The target was a YcgL domain-containing protein from Psittacicella, and the sequence used may represent just one domain of it.

Target sequence: MLVSVYVTKDSKFFLYVPFNPKFKNNLELYEDIPTEVKAKFKDGRFIKTINIKEKKLVQISNEEEFNQALANNGFYLFKIDESFVEKQIQQHLKTK

Starting binder, a nanobody (VHH) of 112 residues: EVQLVESGGGLVQAGGSLRLSCVASGITISFNFMAWYRQPPGNERDWVATIFYSTTAYADSVKGRFTVSRDNAKNTLYLQMNSLEPEDTATYYCWDDFFDIWGQGTLVTVSS

In silico complex, binder last:
Amino acid sequence: MLVSVYVTKDSKFFLYVPFNPKFKNNLELYEDIPTEVKAKFKDGRFIKTINIKEKKLVQISNEEEFNQALANNGFYLFKIDESFVEKQIQQHLKTK
Amino acid sequence: EVQLVESGGGLVQAGGSLRLSCVASGITISFNFMAWYRQPPGNERDWVATIFYSTTAYADSVKGRFTVSRDNAKNTLYLQMNSLEPEDTATYYCWDDFFDIWGQGTLVTVSS
């Protein structure tokens, strides 16, 4: 499954959405995403499209939560915190 | 085009210091998960240091001597290398996990 990854300008929030090639990375074309969520990413940027089956999701530590959010809401919004940052660094150290 | 370009390598005497730069173009690297690696002549690439947001981690061999940092306004990652030893001689590469890209490398030679 392909997902597109967006980040806020201050890099405090990440947004994952199902990939849609017709949208050409334009988040505003996703009608199912609440306006308040899209507003957080107004001055943000598209990072990349990833295949969640093939690549570690550095910004995602709970695959079940991620899959449920995509299925139920059509997007996954994640706020970065210290615990997440530390977990990503520790995971990197195991596979460096 | 998207690229990382390292610079600041060169010849330095043991005990000296260098600051490496990794300038990103075509992407924004603010807060990205990034790392420095080095490849000694004739050896495999070794991890040196990692930064994600403001949190850093270092290989034991460089801890206390090297500092990774980032200037978001200049879209640049740095590696400050102090108390250099001949064993630090290597080509140094920066890497960005978000975009899965590497720089071309910059050679550091530490003479005894």

The site combined a helical stretch of the target, from Phe84 to Leu93, with strand residues such as Phe14, Arg45, Ile47 and Lys48 and several neighbouring loops. Residues are numbered sequentially along each chain, not by an antibody scheme. All structures and binding effects here were computed rather than measured, and may be mistaken. The starting nanobody, which could not be placed reliably on the target, was the initial baseline.

The first design combined p.Phe31Ala and p.Phe33Lys in CDR1 with p.Ala57Lys in CDR2. In a word, the prediction was worse. It exchanged two aromatic rings for a methyl group and a charge, and added another charge, but with no trustworthy pose before or after, contacts could not explain the result.

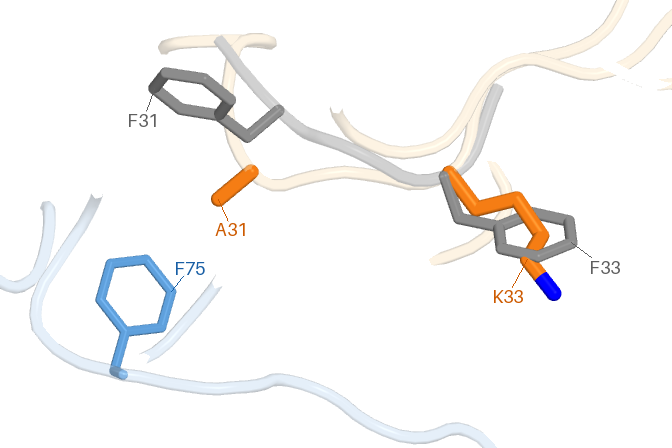
The p.Phe31Ala and p.Phe33Lys substitutions near target Phe75, with the old binder laid onto the new pose, old side chains in gray, new ones in orange and target residues in blue. Only one of the repeated predictions is pictured each time, with dashes for its possible hydrogen bonds; the text counts only contacts that most of the models share.

With p.Ser30Ala, p.Phe31Leu and p.Asn32Phe, all in CDR1, interaction with the target was predicted to be disfavoured. The loop lost two polar side chains and its ring moved one position along, yet the binder still found no dependable placement.

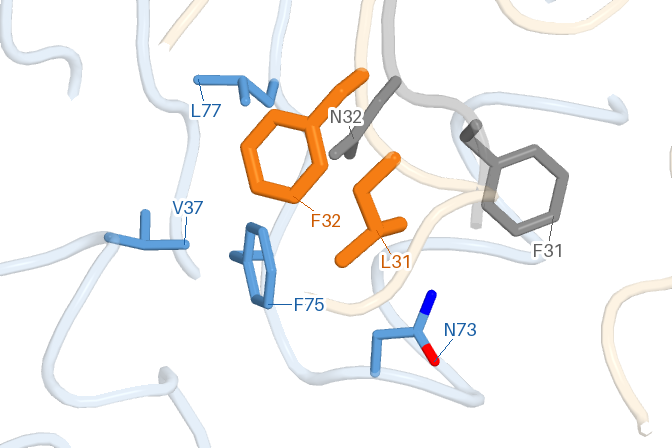
The p.Phe31Leu and p.Asn32Phe substitutions with target Val37, Asn73, Phe75 and Leu77, the old binder superposed on the new pose.

The CDR2 variant p.Thr50Gln performed worse than the baseline in the model. Glutamine is longer and more flexible than threonine, but the pose remained too uncertain to say whether that mattered.

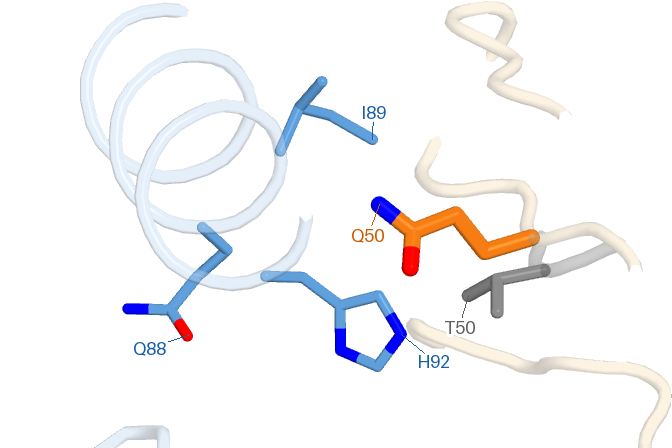
The p.Thr50Gln substitution with target Gln88, Ile89 and His92.

Judged against the baseline, a design with p.Phe31Tyr and p.Phe33Trp in CDR1 and p.Tyr53Ile in CDR2 had a looser predicted hold. Enlarging two rings and removing another left the placement unresolved, so the starting sequence stayed in place.

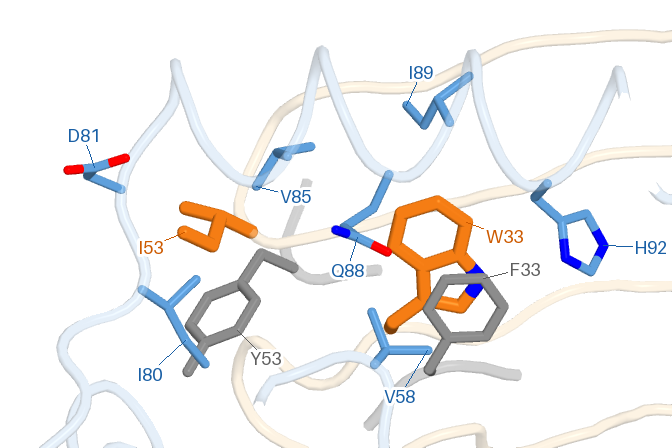
The p.Phe33Trp and p.Tyr53Ile substitutions with target residues including Ile80, Val85, Ile89 and His92.

Following p.Phe98Trp in CDR3, the binder was expected to bind far more tightly. A well-defined pose appeared, with the new tryptophan lying against target Phe14, Arg45, Ile47 and Leu57 and making a backbone hydrogen bond to target Lys48. The larger indole probably covered this mostly hydrophobic patch well enough to settle the nanobody in one orientation. This became the baseline.

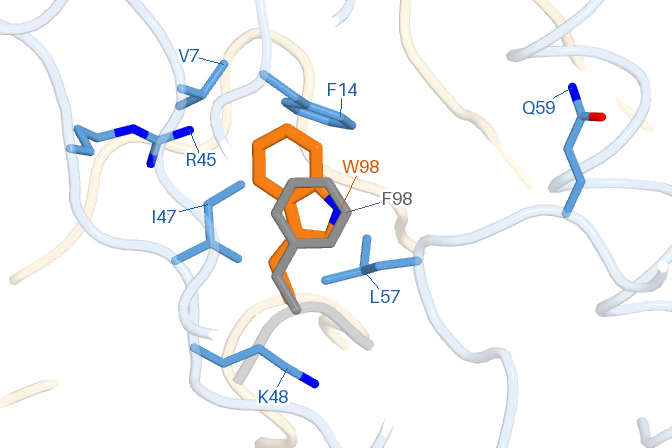
The p.Phe98Trp substitution with target residues including Phe14, Arg45, Ile47, Lys48 and Leu57.

The next substitution was p.Phe99Glu, also in CDR3, and the computed outcome was a decline in binding. The phenylalanine had only grazed target Phe46, Ile47 and Lys48, and the glutamate found no stable partner. Elsewhere, binder Thr50 lost its hydrogen bond and packing with target His92, and binder Asp97 its salt bridge to target Lys56. The cost therefore seemed to lie largely away from the substituted residue.

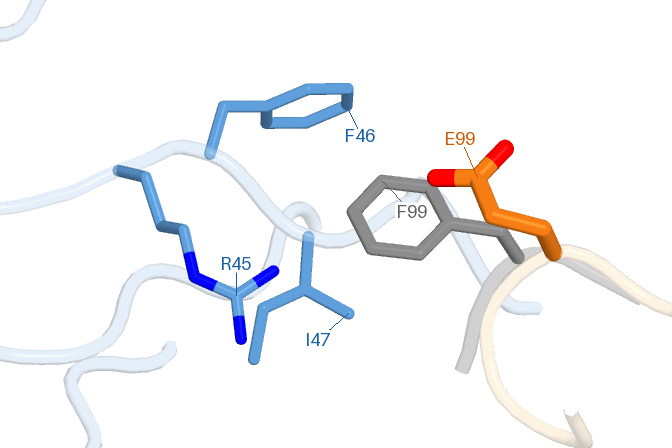
The p.Phe99Glu substitution with target Arg45, Phe46 and Ile47.

Then p.Phe99Glu was paired with p.Thr28Pro and p.Asn32Leu in CDR1, and the one-word prediction was better. This time the glutamate formed salt bridges with target Lys48 and Lys55. Pro28 rested against target Arg45 where threonine had made a backbone hydrogen bond, while Leu32 gave up the asparagine's bond to that arginine and made no lasting contact.

Binder Ile27, Ser30 and Phe31 gained contacts with target Ile47, Ser11 and Phe14 respectively, although a few others went, including binder Trp95 against target His92. Since the glutamate alone had been unfavourable, the CDR1 substitutions may have reseated the binder so that it could reach the lysines. All three were carried forward.

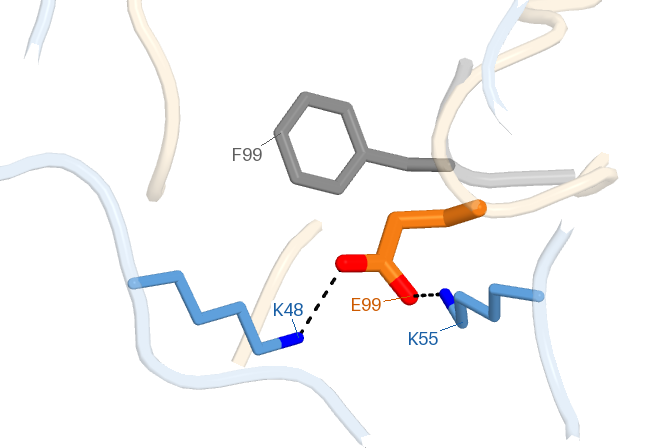
The p.Phe99Glu substitution with target Lys48 and Lys55, the old binder superposed on the new pose.

Under p.Phe33Lys in CDR1, the modelled interaction was disfavoured. The ring had spanned Gln88, Ile89 and His92 on the target helix, whereas lysine kept only His92. Binder Trp95 regained its contact with that histidine, but a slender, charged chain was apparently a poor replacement for a broad nonpolar face.

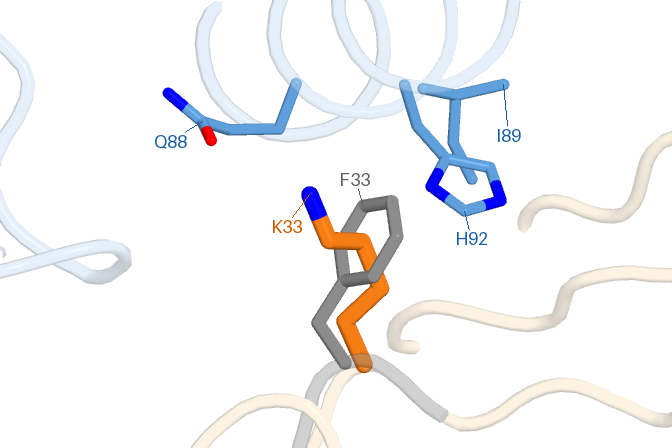
The p.Phe33Lys substitution with target Gln88, Ile89 and His92.

A design with p.Ile27Met in CDR1 and p.Thr50Ser and p.Thr55Arg in CDR2 was predicted to perform on par with the baseline. Methionine met target Ile47 as isoleucine had, and serine kept the hydrogen bond to target His92 but lost threonine's packing there. Arginine retained target Ile89 and added Val85 and a salt bridge to Glu86, while binder Tyr37 gained a hydrogen bond to target Lys96. The extra contacts brought no clear advantage, and the baseline stood.

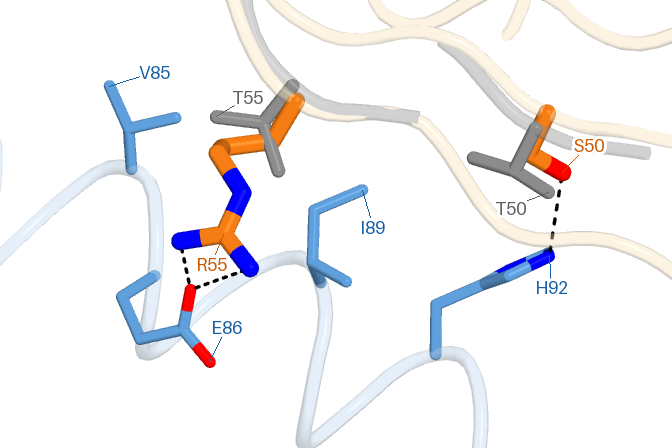
The p.Thr55Arg and p.Thr50Ser substitutions with target Val85, Glu86, Ile89 and His92.

With p.Ser30Gly and p.Phe31Tyr in CDR1 and p.Ala57Phe in CDR2, the computed hold was far looser. The binder no longer had a reliable pose. Ser30 had hydrogen-bonded to target Ser11, Phe31 had sat against target Val7, Phe14 and Ile47, and Ala57 had just brushed target Ile89 and Leu93. The lost serine hydroxyl, a new hydroxyl among nonpolar groups or crowding at the helix could each have been responsible.

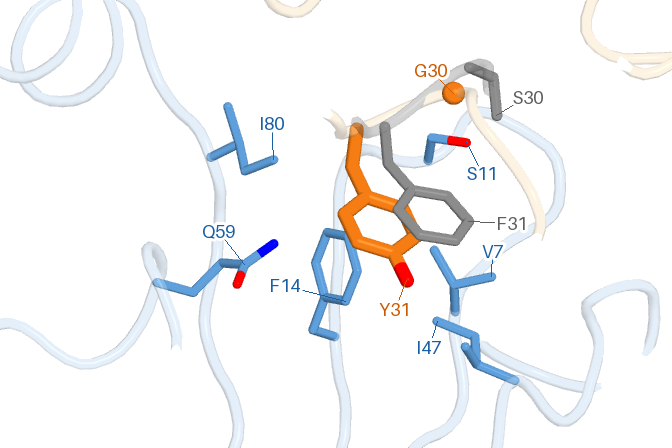
The p.Phe31Tyr and p.Ser30Gly substitutions with target residues including Val7, Ser11, Phe14 and Ile47.

Following p.Phe52Trp in CDR2 with p.Asp97Trp and p.Trp98Leu in CDR3, binding was expected to be much weaker. The pose shifted. Phe52 had lain along target Phe84, Val85, Gln88 and Ile89, but its replacement kept only Val85 of these and moved towards target Ser11, Lys12 and residues 80 to 82. Trp97 reached widely, from target Phe14 to Gln88, where aspartate had hardly touched Val58. Leu98 retained only target Ile47 from the tryptophan's patch, and binder Ser30 and Phe31 lost key partners. The new rings seemingly made their contacts at the expense of the established fit.

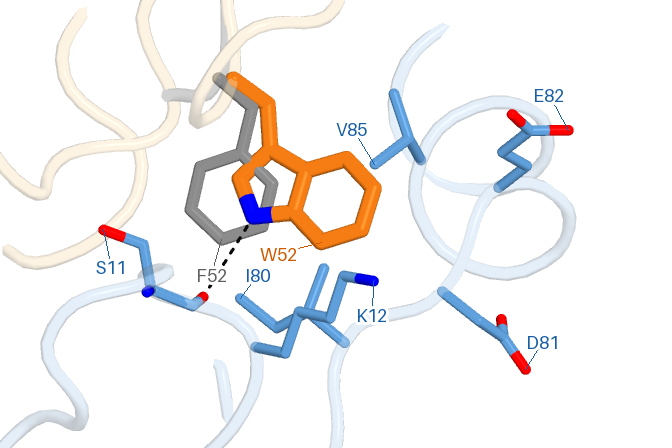
The p.Phe52Trp substitution with target Ser11, Lys12, Ile80, Asp81, Glu82 and Val85, the old binder superposed on the new pose.

Next came p.Ile27Leu and p.Phe33Tyr in CDR1 with p.Asp97Ile in CDR3, and the predicted outcome was a steep decline. Ile27 had touched target Ile47, Phe33 the target helix and Asp97 very little; afterwards the binder could not be placed with any certainty. Two of these substitutions looked conservative, but the loss could not be assigned to any one of the three.

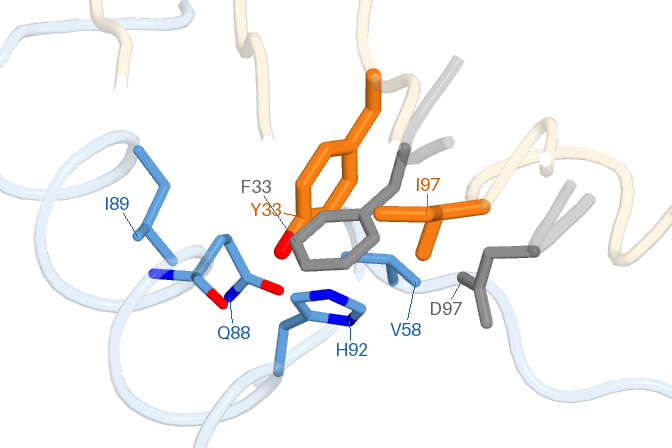
The p.Phe33Tyr and p.Asp97Ile substitutions with target Val58, Gln88, Ile89 and His92.

Taken alone, p.Thr55Arg was, in a word, neutral in the prediction. Arginine again added target Val85 and the Glu86 salt bridge, and binder Tyr37 again reached target Lys96. However, binder Phe52 lost target Ile89, and binder Trp98 lost a backbone hydrogen bond it had been making to target Lys55. Gains and losses may have cancelled, and an exposed salt bridge often repays little more than the cost of shedding water. The baseline was unchanged.

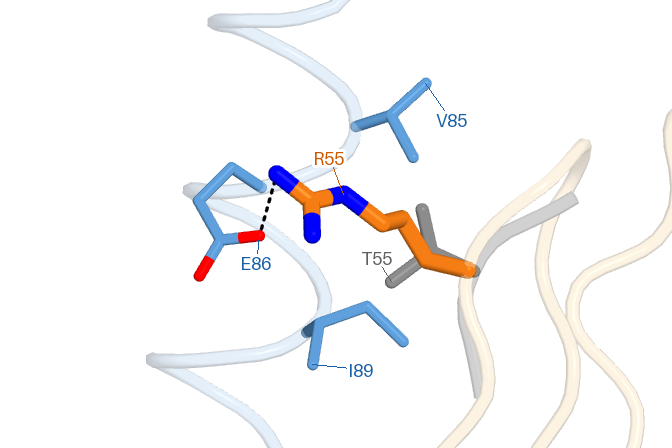
The p.Thr55Arg substitution with target Val85, Glu86 and Ile89.

Under p.Ile27Leu in CDR1 with p.Phe52Leu and p.Ala57Ser in CDR2, the modelled interaction was strongly disfavoured. Positions 27 and 57 kept their partners, but Leu52 held only target Val85 and Gln88, giving up Phe84 and Ile89. The binder's framework Trp47 also lost its hydrogen bond and packing with target His92, although binder Trp95 moved against that residue. A weakened grip on the helix was a plausible cause, though no substitution was isolated.

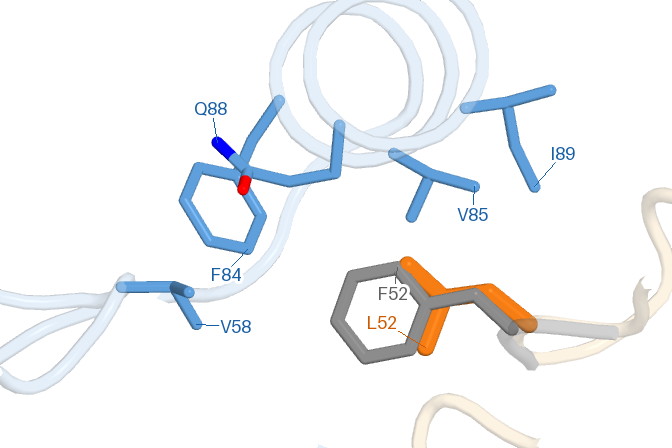
The p.Phe52Leu substitution with target Val58, Phe84, Val85, Gln88 and Ile89.

The CDR1 variant p.Phe31Leu was predicted to perform worse than the baseline. Leucine kept target Val7, Phe14 and Ile47 and even added Ser11, while binder Trp98 lost its backbone bond to target Lys55. These small differences did not clearly account for the result.

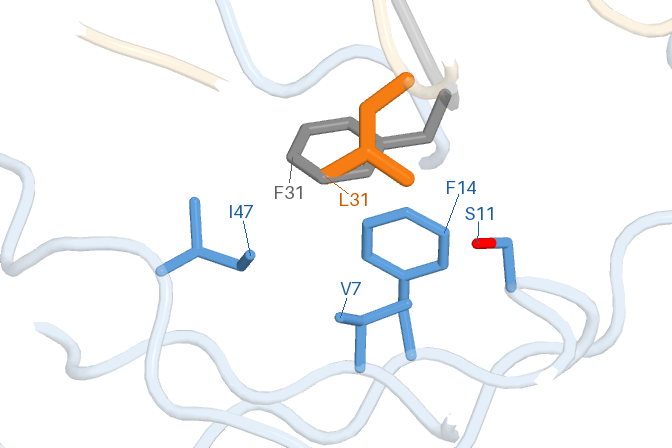
The p.Phe31Leu substitution with target Val7, Ser11, Phe14 and Ile47.

Judged against the baseline, the combination of p.Phe31Ile, p.Thr55Arg and p.Asp97Met, one in each CDR, had a firmer computed hold. Ile31 kept target Phe14 and Ile47 but not Val7, and binder Pro28 gained Ile47. Arg55 made its familiar helix contacts, with the same losses at binder Phe52 and Trp98 as when it was tested alone, and Met97 had no persistent partner. As the arginine had been neutral by itself, the gain probably involved the branched isoleucine, removal of the aspartate's charge, or the three acting together. This became the baseline.

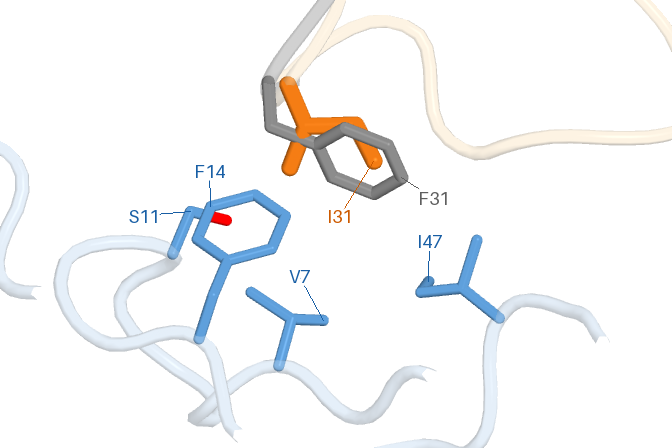
The p.Phe31Ile substitution with target Val7, Ser11, Phe14 and Ile47.

Following p.Pro28Thr, p.Arg55Thr and p.Trp98Phe, each a return to the starting residue, the binder was expected to bind far less tightly. Thr28 kept target Arg45 but lost Ile47, as did binder Ile27 and Ile31. Thr55 gave up the salt bridge to target Glu86, though binder Phe52 recovered target Ile89. Phe98 kept the tryptophan's contact with target Gln59 and bonded through its backbone to target Lys55, but lost Leu57. The result fitted the earlier importance of tryptophan, although CDR1's withdrawal from target Ile47 may also have counted.

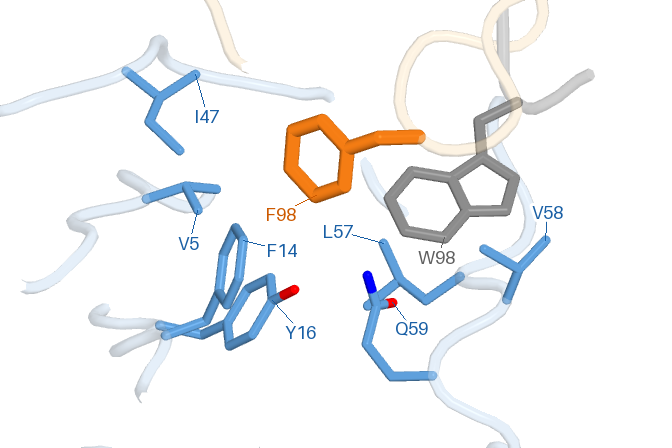
The p.Trp98Phe substitution with target residues including Phe14, Ile47, Leu57 and Gln59.

Another design introduced p.Gly26Val in CDR1, p.Thr50Ser in CDR2 and p.Met97Ser in CDR3, and the predicted outcome was essentially no change. Val26 added a backbone hydrogen bond to target Arg45, Ser50 again kept the bond to target His92 without the packing, and Ser97 only skimmed target Val58. Methionine thus appeared dispensable at position 97, at least in this company, but the baseline was retained.

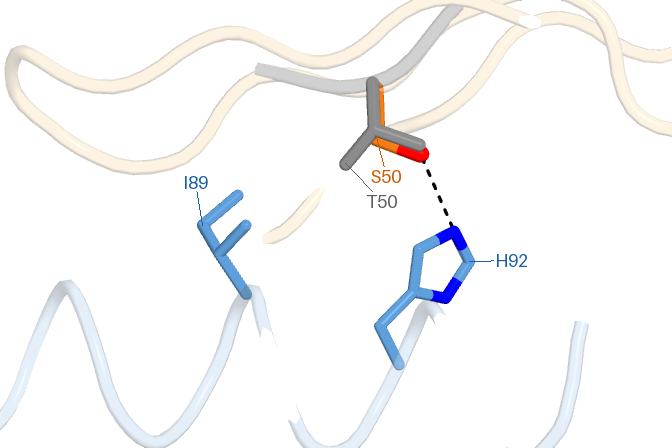
The p.Thr50Ser substitution with target Ile89 and His92.

The best design overall carried p.Thr28Pro, p.Phe31Ile, p.Asn32Leu, p.Thr55Arg, p.Asp97Met, p.Phe98Trp and p.Phe99Glu. It was predicted to bind far better than the starting nanobody, through a confidently modelled interface.

Final binder sequence: EVQLVESGGGLVQAGGSLRLSCVASGIPISILFMAWYRQPPGNERDWVATIFYSRTAYADSVKGRFTVSRDNAKNTLYLQMNSLEPEDTATYYCWDMWEDIWGQGTLVTVSS

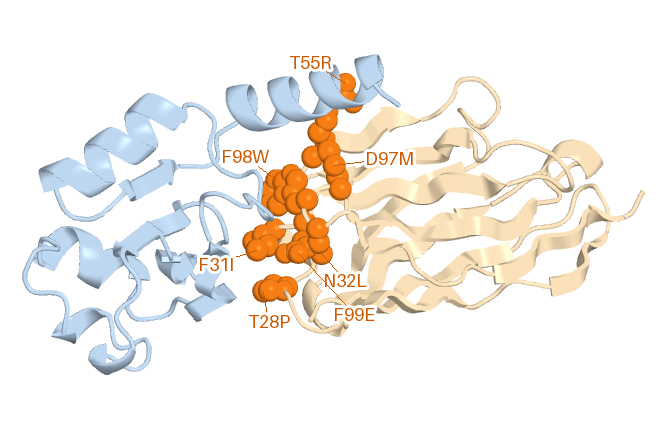
The whole final complex, with the target in pale blue, the binder in pale orange and side chains that differ from the start as orange spheres.

For this target, the predictions favoured a binder that covered both the strand patch and the helix. On the strand side, the clearest preference was tryptophan at binder position 98, which ended up against target Leu57 and Gln59. Nonpolar Ile27, Pro28 and Ile31 of the binder gathered around target Ile47, with Ser30 hydrogen-bonding to target Ser11. Binder Glu99 paired with target Lys48, but was favoured only alongside the substitutions at 28 and 32.

On the helix, the favoured binder kept phenylalanines at 33 and 52, Tyr53 against target Val85 and Ser11, and Trp47 and a small hydroxyl-bearing residue at 50 bonded to target His92. Arginine at binder position 55 complemented target Glu86 but offered no clear gain alone. The predictions argued against lysine at binder position 33 and leucine at 31 and, less certainly because they came in combinations, against replacing Phe52 or Ser30, shrinking Trp98, or putting tyrosine at 31 or 33 or tryptophan or isoleucine at 97.